# Fitting a minibinder to a Thermoprotei BFN domain-containing protein

A methionine heads a row of leucines along one helix of the target, a BFN domain-containing protein from Thermoprotei. Glutamates flank this hydrophobic strip, and strands lie nearby. The starting design is a helical minibinder of 73 residues.

Target sequence: MDDDLLLVREIYGQVIKKKVFYGNKSFSILDTRIKCILEDNRKFYLERASPEIVFFLRELNGKQTRDDRERFVDILMSIPGIIDSLSKYMRKIVIDNYDEKTGLYSASVEFCDGSIVIKRKMIPSHAIFLAKLAKKPVYVKKSLVDQQEEMYNLLVELESLNNDRDEYEEDEYI

Starting binder: MIEELMKMTKKELIEKLKEAIEIIKEQIEEYGADSKPVFEQIDYAYFLVLLFEGSPRAKQIAAIAIVNGKFNN

Here is the predicted structure of the unmutated complex.
Amino acid sequence: MDDDLLLVREIYGQVIKKKVFYGNKSFSILDTRIKCILEDNRKFYLERASPEIVFFLRELNGKQTRDDRERFVDILMSIPGIIDSLSKYMRKIVIDNYDEKTGLYSASVEFCDGSIVIKRKMIPSHAIFLAKLAKKPVYVKKSLVDQQEEMYNLLVELESLNNDRDEYEEDEYI
Amino acid sequence: MIEELMKMTKKELIEKLKEAIEIIKEQIEEYGADSKPVFEQIDYAYFLVLLFEGSPRAKQIAAIAIVNGKFNN
Repeated sequence: MDDDLLLVREIYGQVIKKKVFYGNKSFSILDTRIKCILEDNRKFYLERASPEIVFFLRELNGKQTRDDRERFVDILMSIPGIIDSLSKYMRKIVIDNYDEKTGLYSASVEFCDGSIVIKRKMIPSHAIFLAKLAKKPVYVKKSLVDQQEEMYNLLVELESLNNDRDEYEEDEYI
Repeated sequence: MIEELMKMTKKELIEKLKEAIEIIKEQIEEYGADSKPVFEQIDYAYFLVLLFEGSPRAKQIAAIAIVNGKFNN
């Protein structure tokens, strides 16, 4: 069960608006997240992902930010040879852990120098950034996808029971 | 205080959400879909969703709403 991995085919950075209900009232909260489309066509989301990485991913997908100032990720990309170094040693990343106490996902990043394999525990959005730079595959452990899908199915059921169609909807902003 | 709610695991939250959904179905049958108990239970269920996947601020808002006794006492 732990050994089953799903390949991430597509990765998108999103800015979304979520409704929050408090008593009889609702209000909206903005969130930056990463949407992964998996090889089995299921989706996996990393909520509250680093805004800098989310906007980087949006730019890779053709969304323009109109900000000419360089960010940390832009500076890293400009260093000669950094991509070649990452590609040489980095193999893959796996989003493989959820810490029940903190509510945070983690990714294992695998490095190999020919004989030794070393895994590092990283924030998933940062690991995805490295994987995009190094052009390496990203995987998600199937059990994490199953858990998130179960919650999504419950949310859909809840929305169907809400007479006013007060939906937990995601509006992507540009 | 609110700390206990914010420490709930995803598995615990899923089970709580399942229970809340069953209660909503029962209350629709008993009181009708447009009733105050149904709307209040639906709000509680959405706060559970926020505890599951919300930002730290959204989780805190949800926990405060639940603790204020509107939904589970």

All structures and effects here come from computation, with interface scores standing in for experiments.

Binder helices 2 and 3 cover the strip, formed by target M151, L154, L155, L158 and L161. Each mutant is built from and compared with the reference, the best design so far.

## Y46R + F52D + K70Y

Y46R + F52D + K70Y is inferior to the starting design by the score. In the reference, binder Y46 rests against target L155, L158 and Y168, and binder F52 against target M151. The mutant has no reliable modelled position, but charged side chains plausibly suit these nonpolar partners poorly.

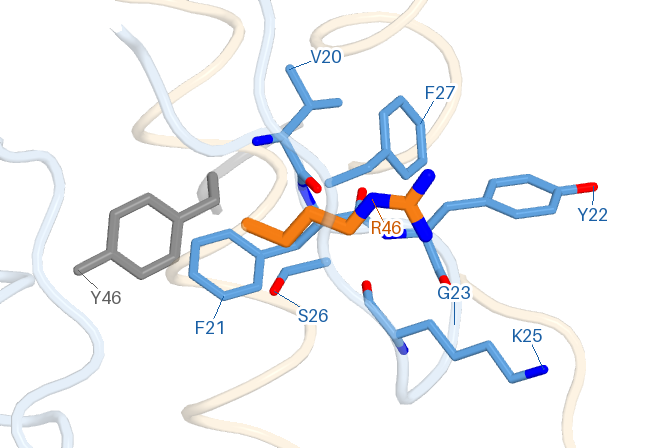
Y46R overlaid on the reference pose near target F21 and Y22, with the old side chain gray, the new one orange and target residues blue. The close-ups each come from a single predicted structure, whose polar contacts are dashed; the text follows the consensus of the predictions, so the two can differ.

## A45S + E53G + G54A

By the score, A45S + E53G + G54A is inferior. Binder A45 originally touches target L158, while binder E53 and G54 make backbone hydrogen bonds to target R48. The new contacts are uncertain, though moving the glycine may disturb that backbone geometry.

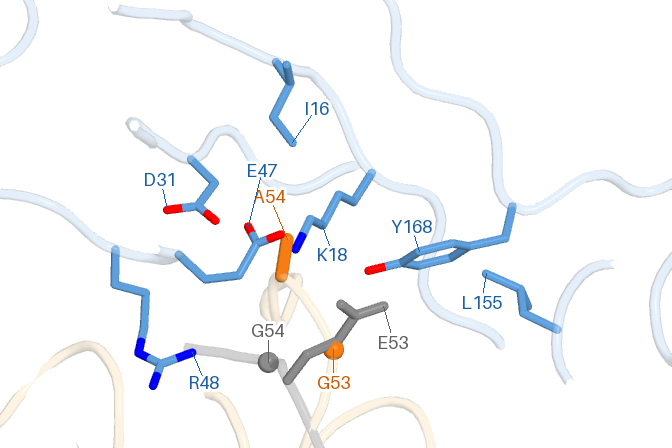
E53G and G54A overlaid on the reference pose near target E47 and R48.

## K25E + F52L + G54F

The K25E + F52L + G54F mutant scores as inferior. Binder K25 forms a salt bridge with target E157, so charge reversal could bring repulsion. With no dependable mutant structure, the smaller residue 52 and bulkier residue 54 remain suspects too.

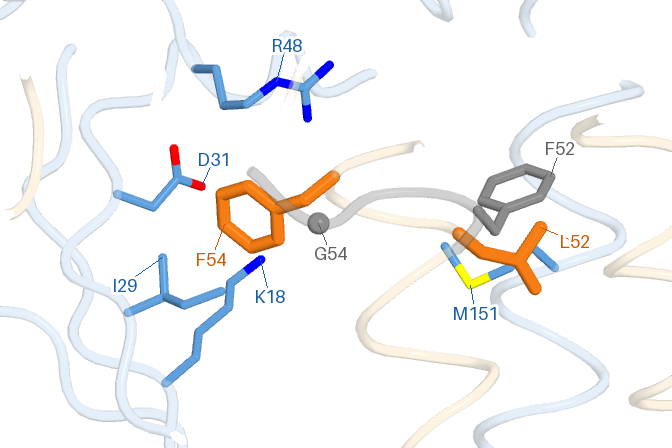
G54F and F52L with target R48 and M151.

## Y46H + F52L

Y46H + F52L proves inferior. Both substitutions shrink aromatic side chains that cover the target's strip. Less buried surface is a reasonable explanation, although the mutant's placement is unresolved.

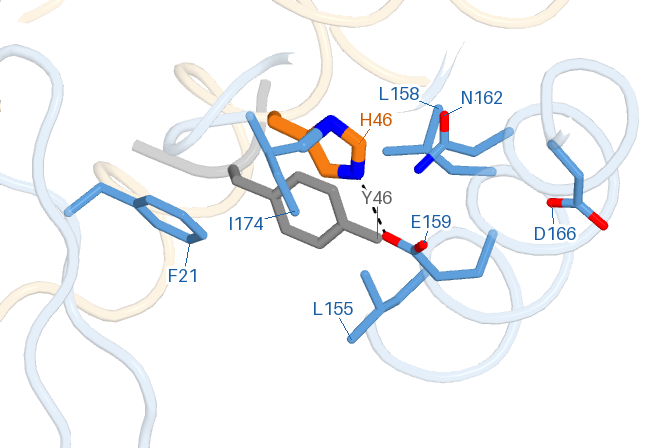
Y46H beside target L155, L158 and N162.

## I42L + F47L + E53A

I42L + F47L + E53A scores about level with the reference, which is retained. There, binder I42 meets target L158 and N162, and binder E53 lies near the like-charged target E47. Removing that charge brings no net gain in this combination, whose contacts cannot be assigned.

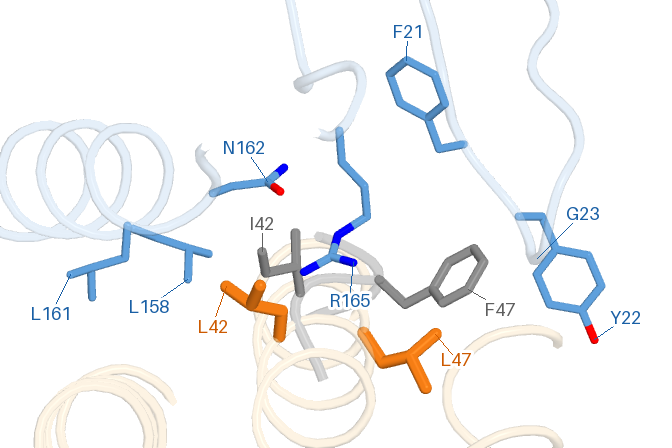
I42L and F47L with target F21, L158 and N162.

## F47H + K70R

The score rates F47H + K70R inferior. In the reference, binder F47 has no consistent partner and K70 only grazes target N24. The mutant lacks a trustworthy pose, and the contacts do not explain the loss.

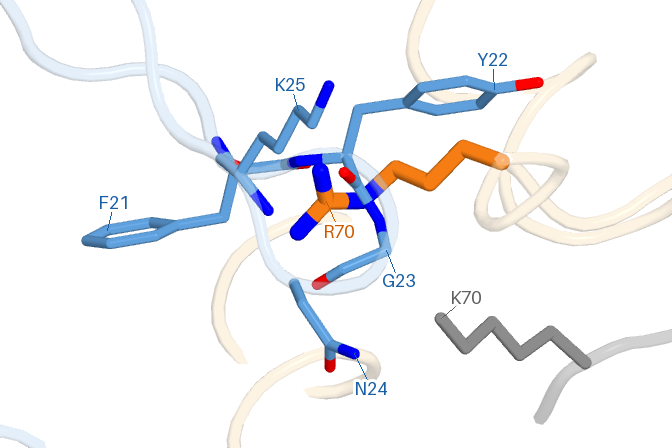
K70R overlaid on the reference pose near target N24.

## A33V + Y46W + F47Y

A33V + Y46W + F47Y leaves the score essentially unchanged and is not adopted. Binder W46 keeps target L158 and Y168 as partners and trades L155 for E159. Binder Y47 brushes target Y22, while binder V33 makes no lasting contact. Position 46 appears to tolerate another large aromatic ring.

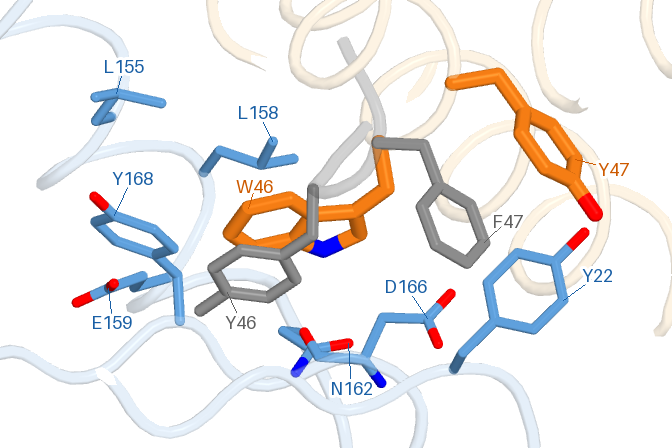
Y46W and F47Y with target Y22, L158, E159 and Y168.

## I21F + F52V

With I21F + F52V, the score is inferior. Binder I21 normally nestles against target L154 and E157. Phenylalanine may crowd that space, and valine at 52 may fall short of target M151, but the model is too uncertain to show either.

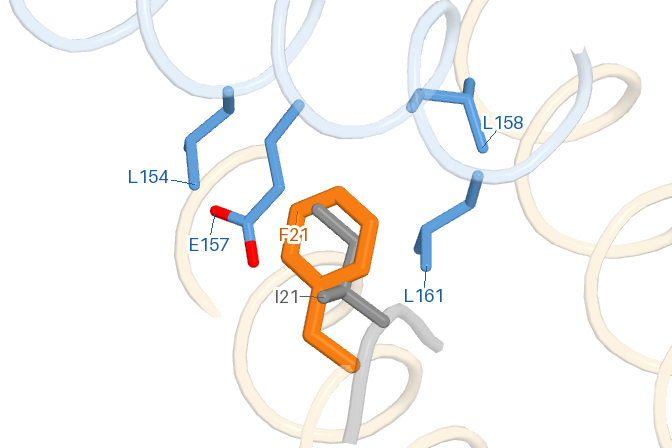
I21F facing target L154 and E157.

## I21F + E53Q

I21F + E53Q is likewise inferior, so the starting design remains the reference. Glutamine removes the negative charge near target E47, yet any benefit may be outweighed by the ring at binder position 21. Again, no clear binding arrangement emerges.

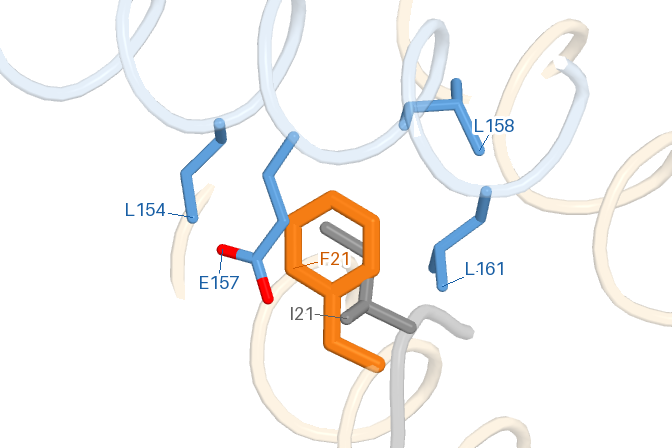
I21F among target L154, E157, L158 and L161.

## K10Q + E53N

K10Q + E53N is far superior by the score and becomes the reference. Binder Q10 preserves the packing against target Y98 and Q147 and the backbone hydrogen bond to E100, while its other hydrogen bond moves from target Y105 to Q147. Binder N53 keeps the backbone bond to target R48, loses the bond to Y168 and no longer sets a negative charge beside E47.

Elsewhere, binder Y46 gains a hydrogen bond to target N162, and binder F52 a backbone bond to target Y98. Relief of repulsion may help, but glycine, alanine and glutamine also remove that charge in mutants that do not improve. The gain may therefore depend on asparagine's shape, on Q10, or on both.

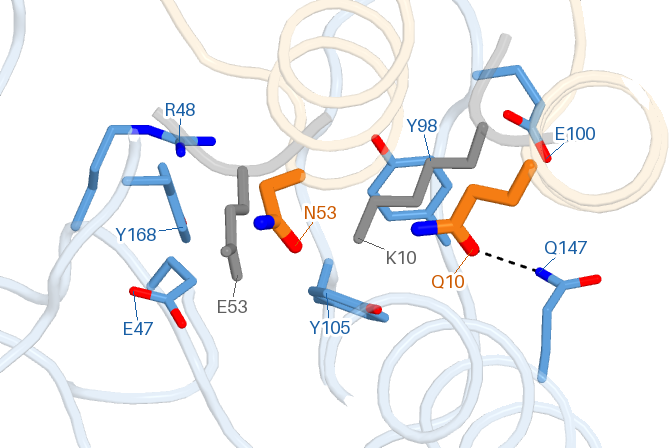
K10Q and E53N with target E47, R48, Y98 and Q147.

## T9Q + F39D

T9Q + F39D roughly ties with the new reference and is set aside. Binder residue 39 loses its packing against target R165, and binder Q10 its hydrogen bonds to target E100 and Q147. New contacts may compensate, including a bond from binder K59 to the backbone of target E100.

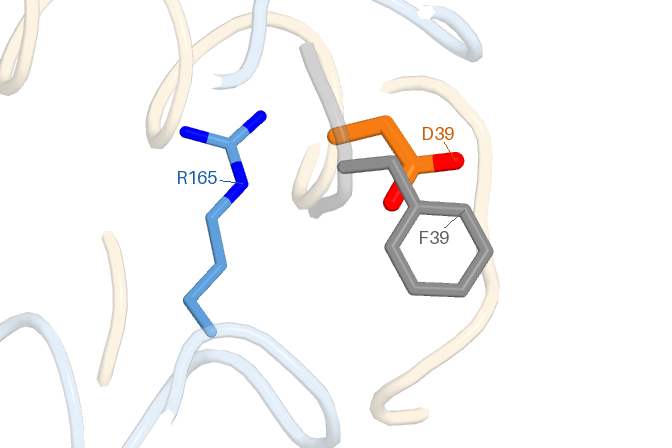
F39D beside target R165.

## K11T + F39E

The score for K11T + F39E is far inferior. Binder K11 only skims target Q147, and the previous mutant tolerates an acid in place of binder F39. No credible pose results, and the original contacts leave so large a drop unexplained.

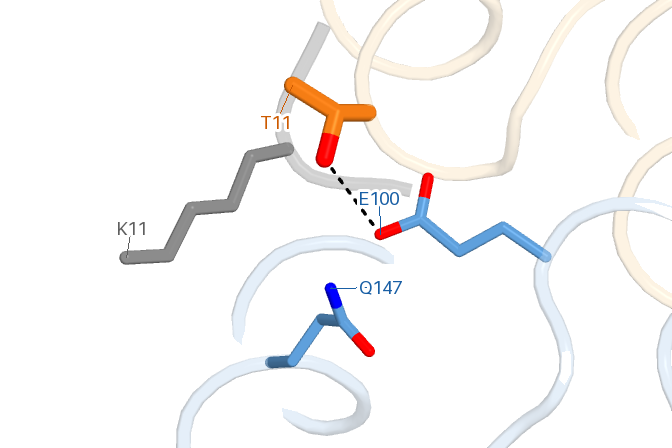
K11T near target E100 and Q147.

## I24S + F52V

I24S + F52V comes out far inferior. In the reference, binder I24 covers target L161, and binder F52 lies against target Q147, Q148 and M151. Smaller side chains probably weaken packing at both ends of the strip, although their contacts are undetermined.

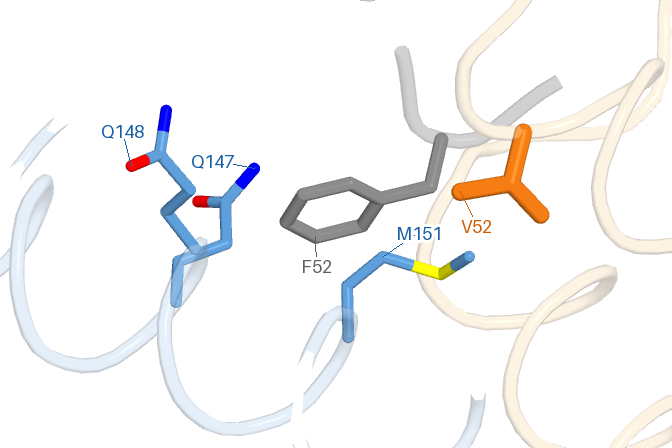
F52V with target Q147, Q148 and M151.

## I21L + F47N + I64K

By the score, I21L + F47N + I64K is superior, and all three substitutions pass into the reference. Binder L21 retains target L154 and E157 and also reaches L158, perhaps because leucine branches farther from the backbone than isoleucine. At two previously unengaged binder positions, N47 hydrogen-bonds to the backbone of target F21 and K64 lightly touches target Y22.

Binder D43 and Y46 also settle against target F21, while binder Q10 gives up contacts with target Q147. Fuller helix packing and closer engagement of the strand could both contribute, and no substitution can be credited alone.

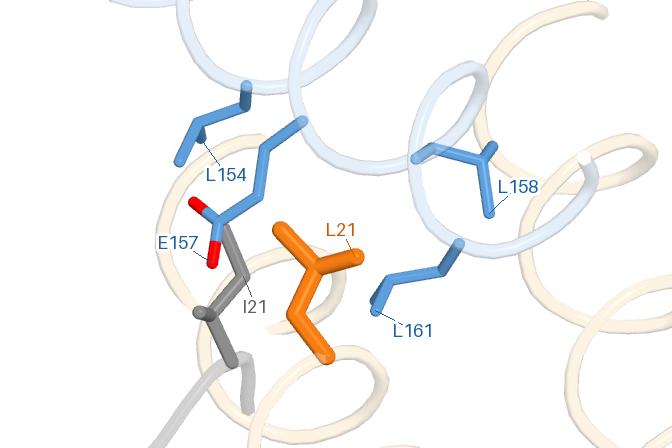
I21L with target L154, E157 and L158.

## T9R + V49M + G54I

T9R + V49M + G54I is far inferior to this reference. Locally, contact increases: binder R9 leans on target E100, binder M49 adds target M151 to L155, and binder I54 presses against target R48. However, binder I14 leaves target L154, and the backbone bonds from binder F52 and N53 to target R48 and K18, respectively, disappear. Extra bulk may shift the binder enough to cost more than it adds.

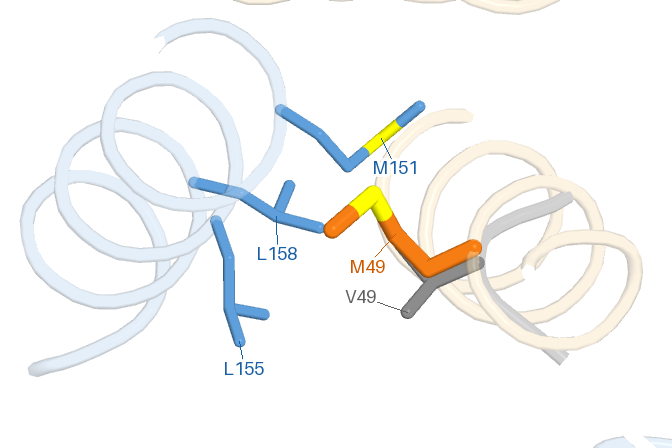
V49M with target M151, L155 and L158.

## T9L + L21A + V49E

The T9L + L21A + V49E mutant scores as far inferior. Its position on the target is ill defined. Alanine presumably cannot match binder L21's reach to target L154 and L158, and glutamate would put a charge where binder V49 meets target L155.

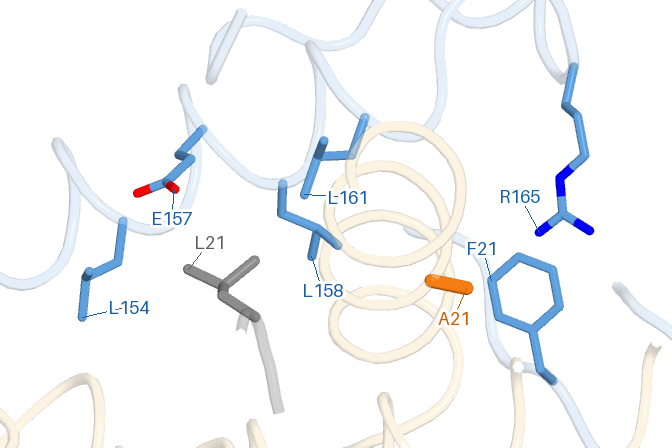
L21A overlaid on the reference pose near target L154, E157 and L158.

## The resulting design

The best design overall carries K10Q + I21L + F47N + E53N + I64K. It is far superior to the start by the score, and its interface is predicted with confidence.

Final binder: MIEELMKMTQKELIEKLKEALEIIKEQIEEYGADSKPVFEQIDYAYNLVLLFNGSPRAKQIAAKAIVNGKFNN

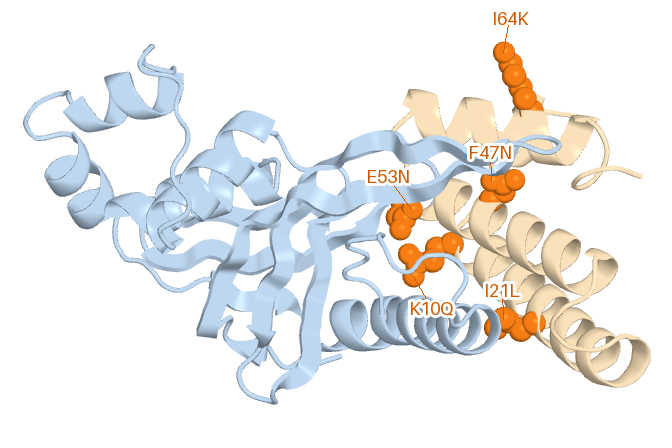
The whole final complex, with the target pale blue, the binder pale orange and side chains that differ from the start as orange spheres.

## What this target wants

The predictions favor close nonpolar packing along the target's strip, supplied by binder I14, L17, L21, I24, A45 and V49, with large aromatics at 46 and 52. At its edge, binder K18 and K25 pair with target E150 and E157, and binder D43 with target R165. Neutral amides suit the polar sites: binder Q10 by target Y98, binder N47 by the backbone of target F21, and binder N53 by target E47 and R48.

The predictions disfavor, on the binder, shrinking F52 or I24, replacing Y46 with arginine or histidine, enlarging G54, reversing the charge of K25, placing phenylalanine or alanine at 21, and placing methionine or glutamate at 49. Because every mutant combines substitutions, these preferences are inferences, best supported where losses recur, as at binder positions 52 and 54.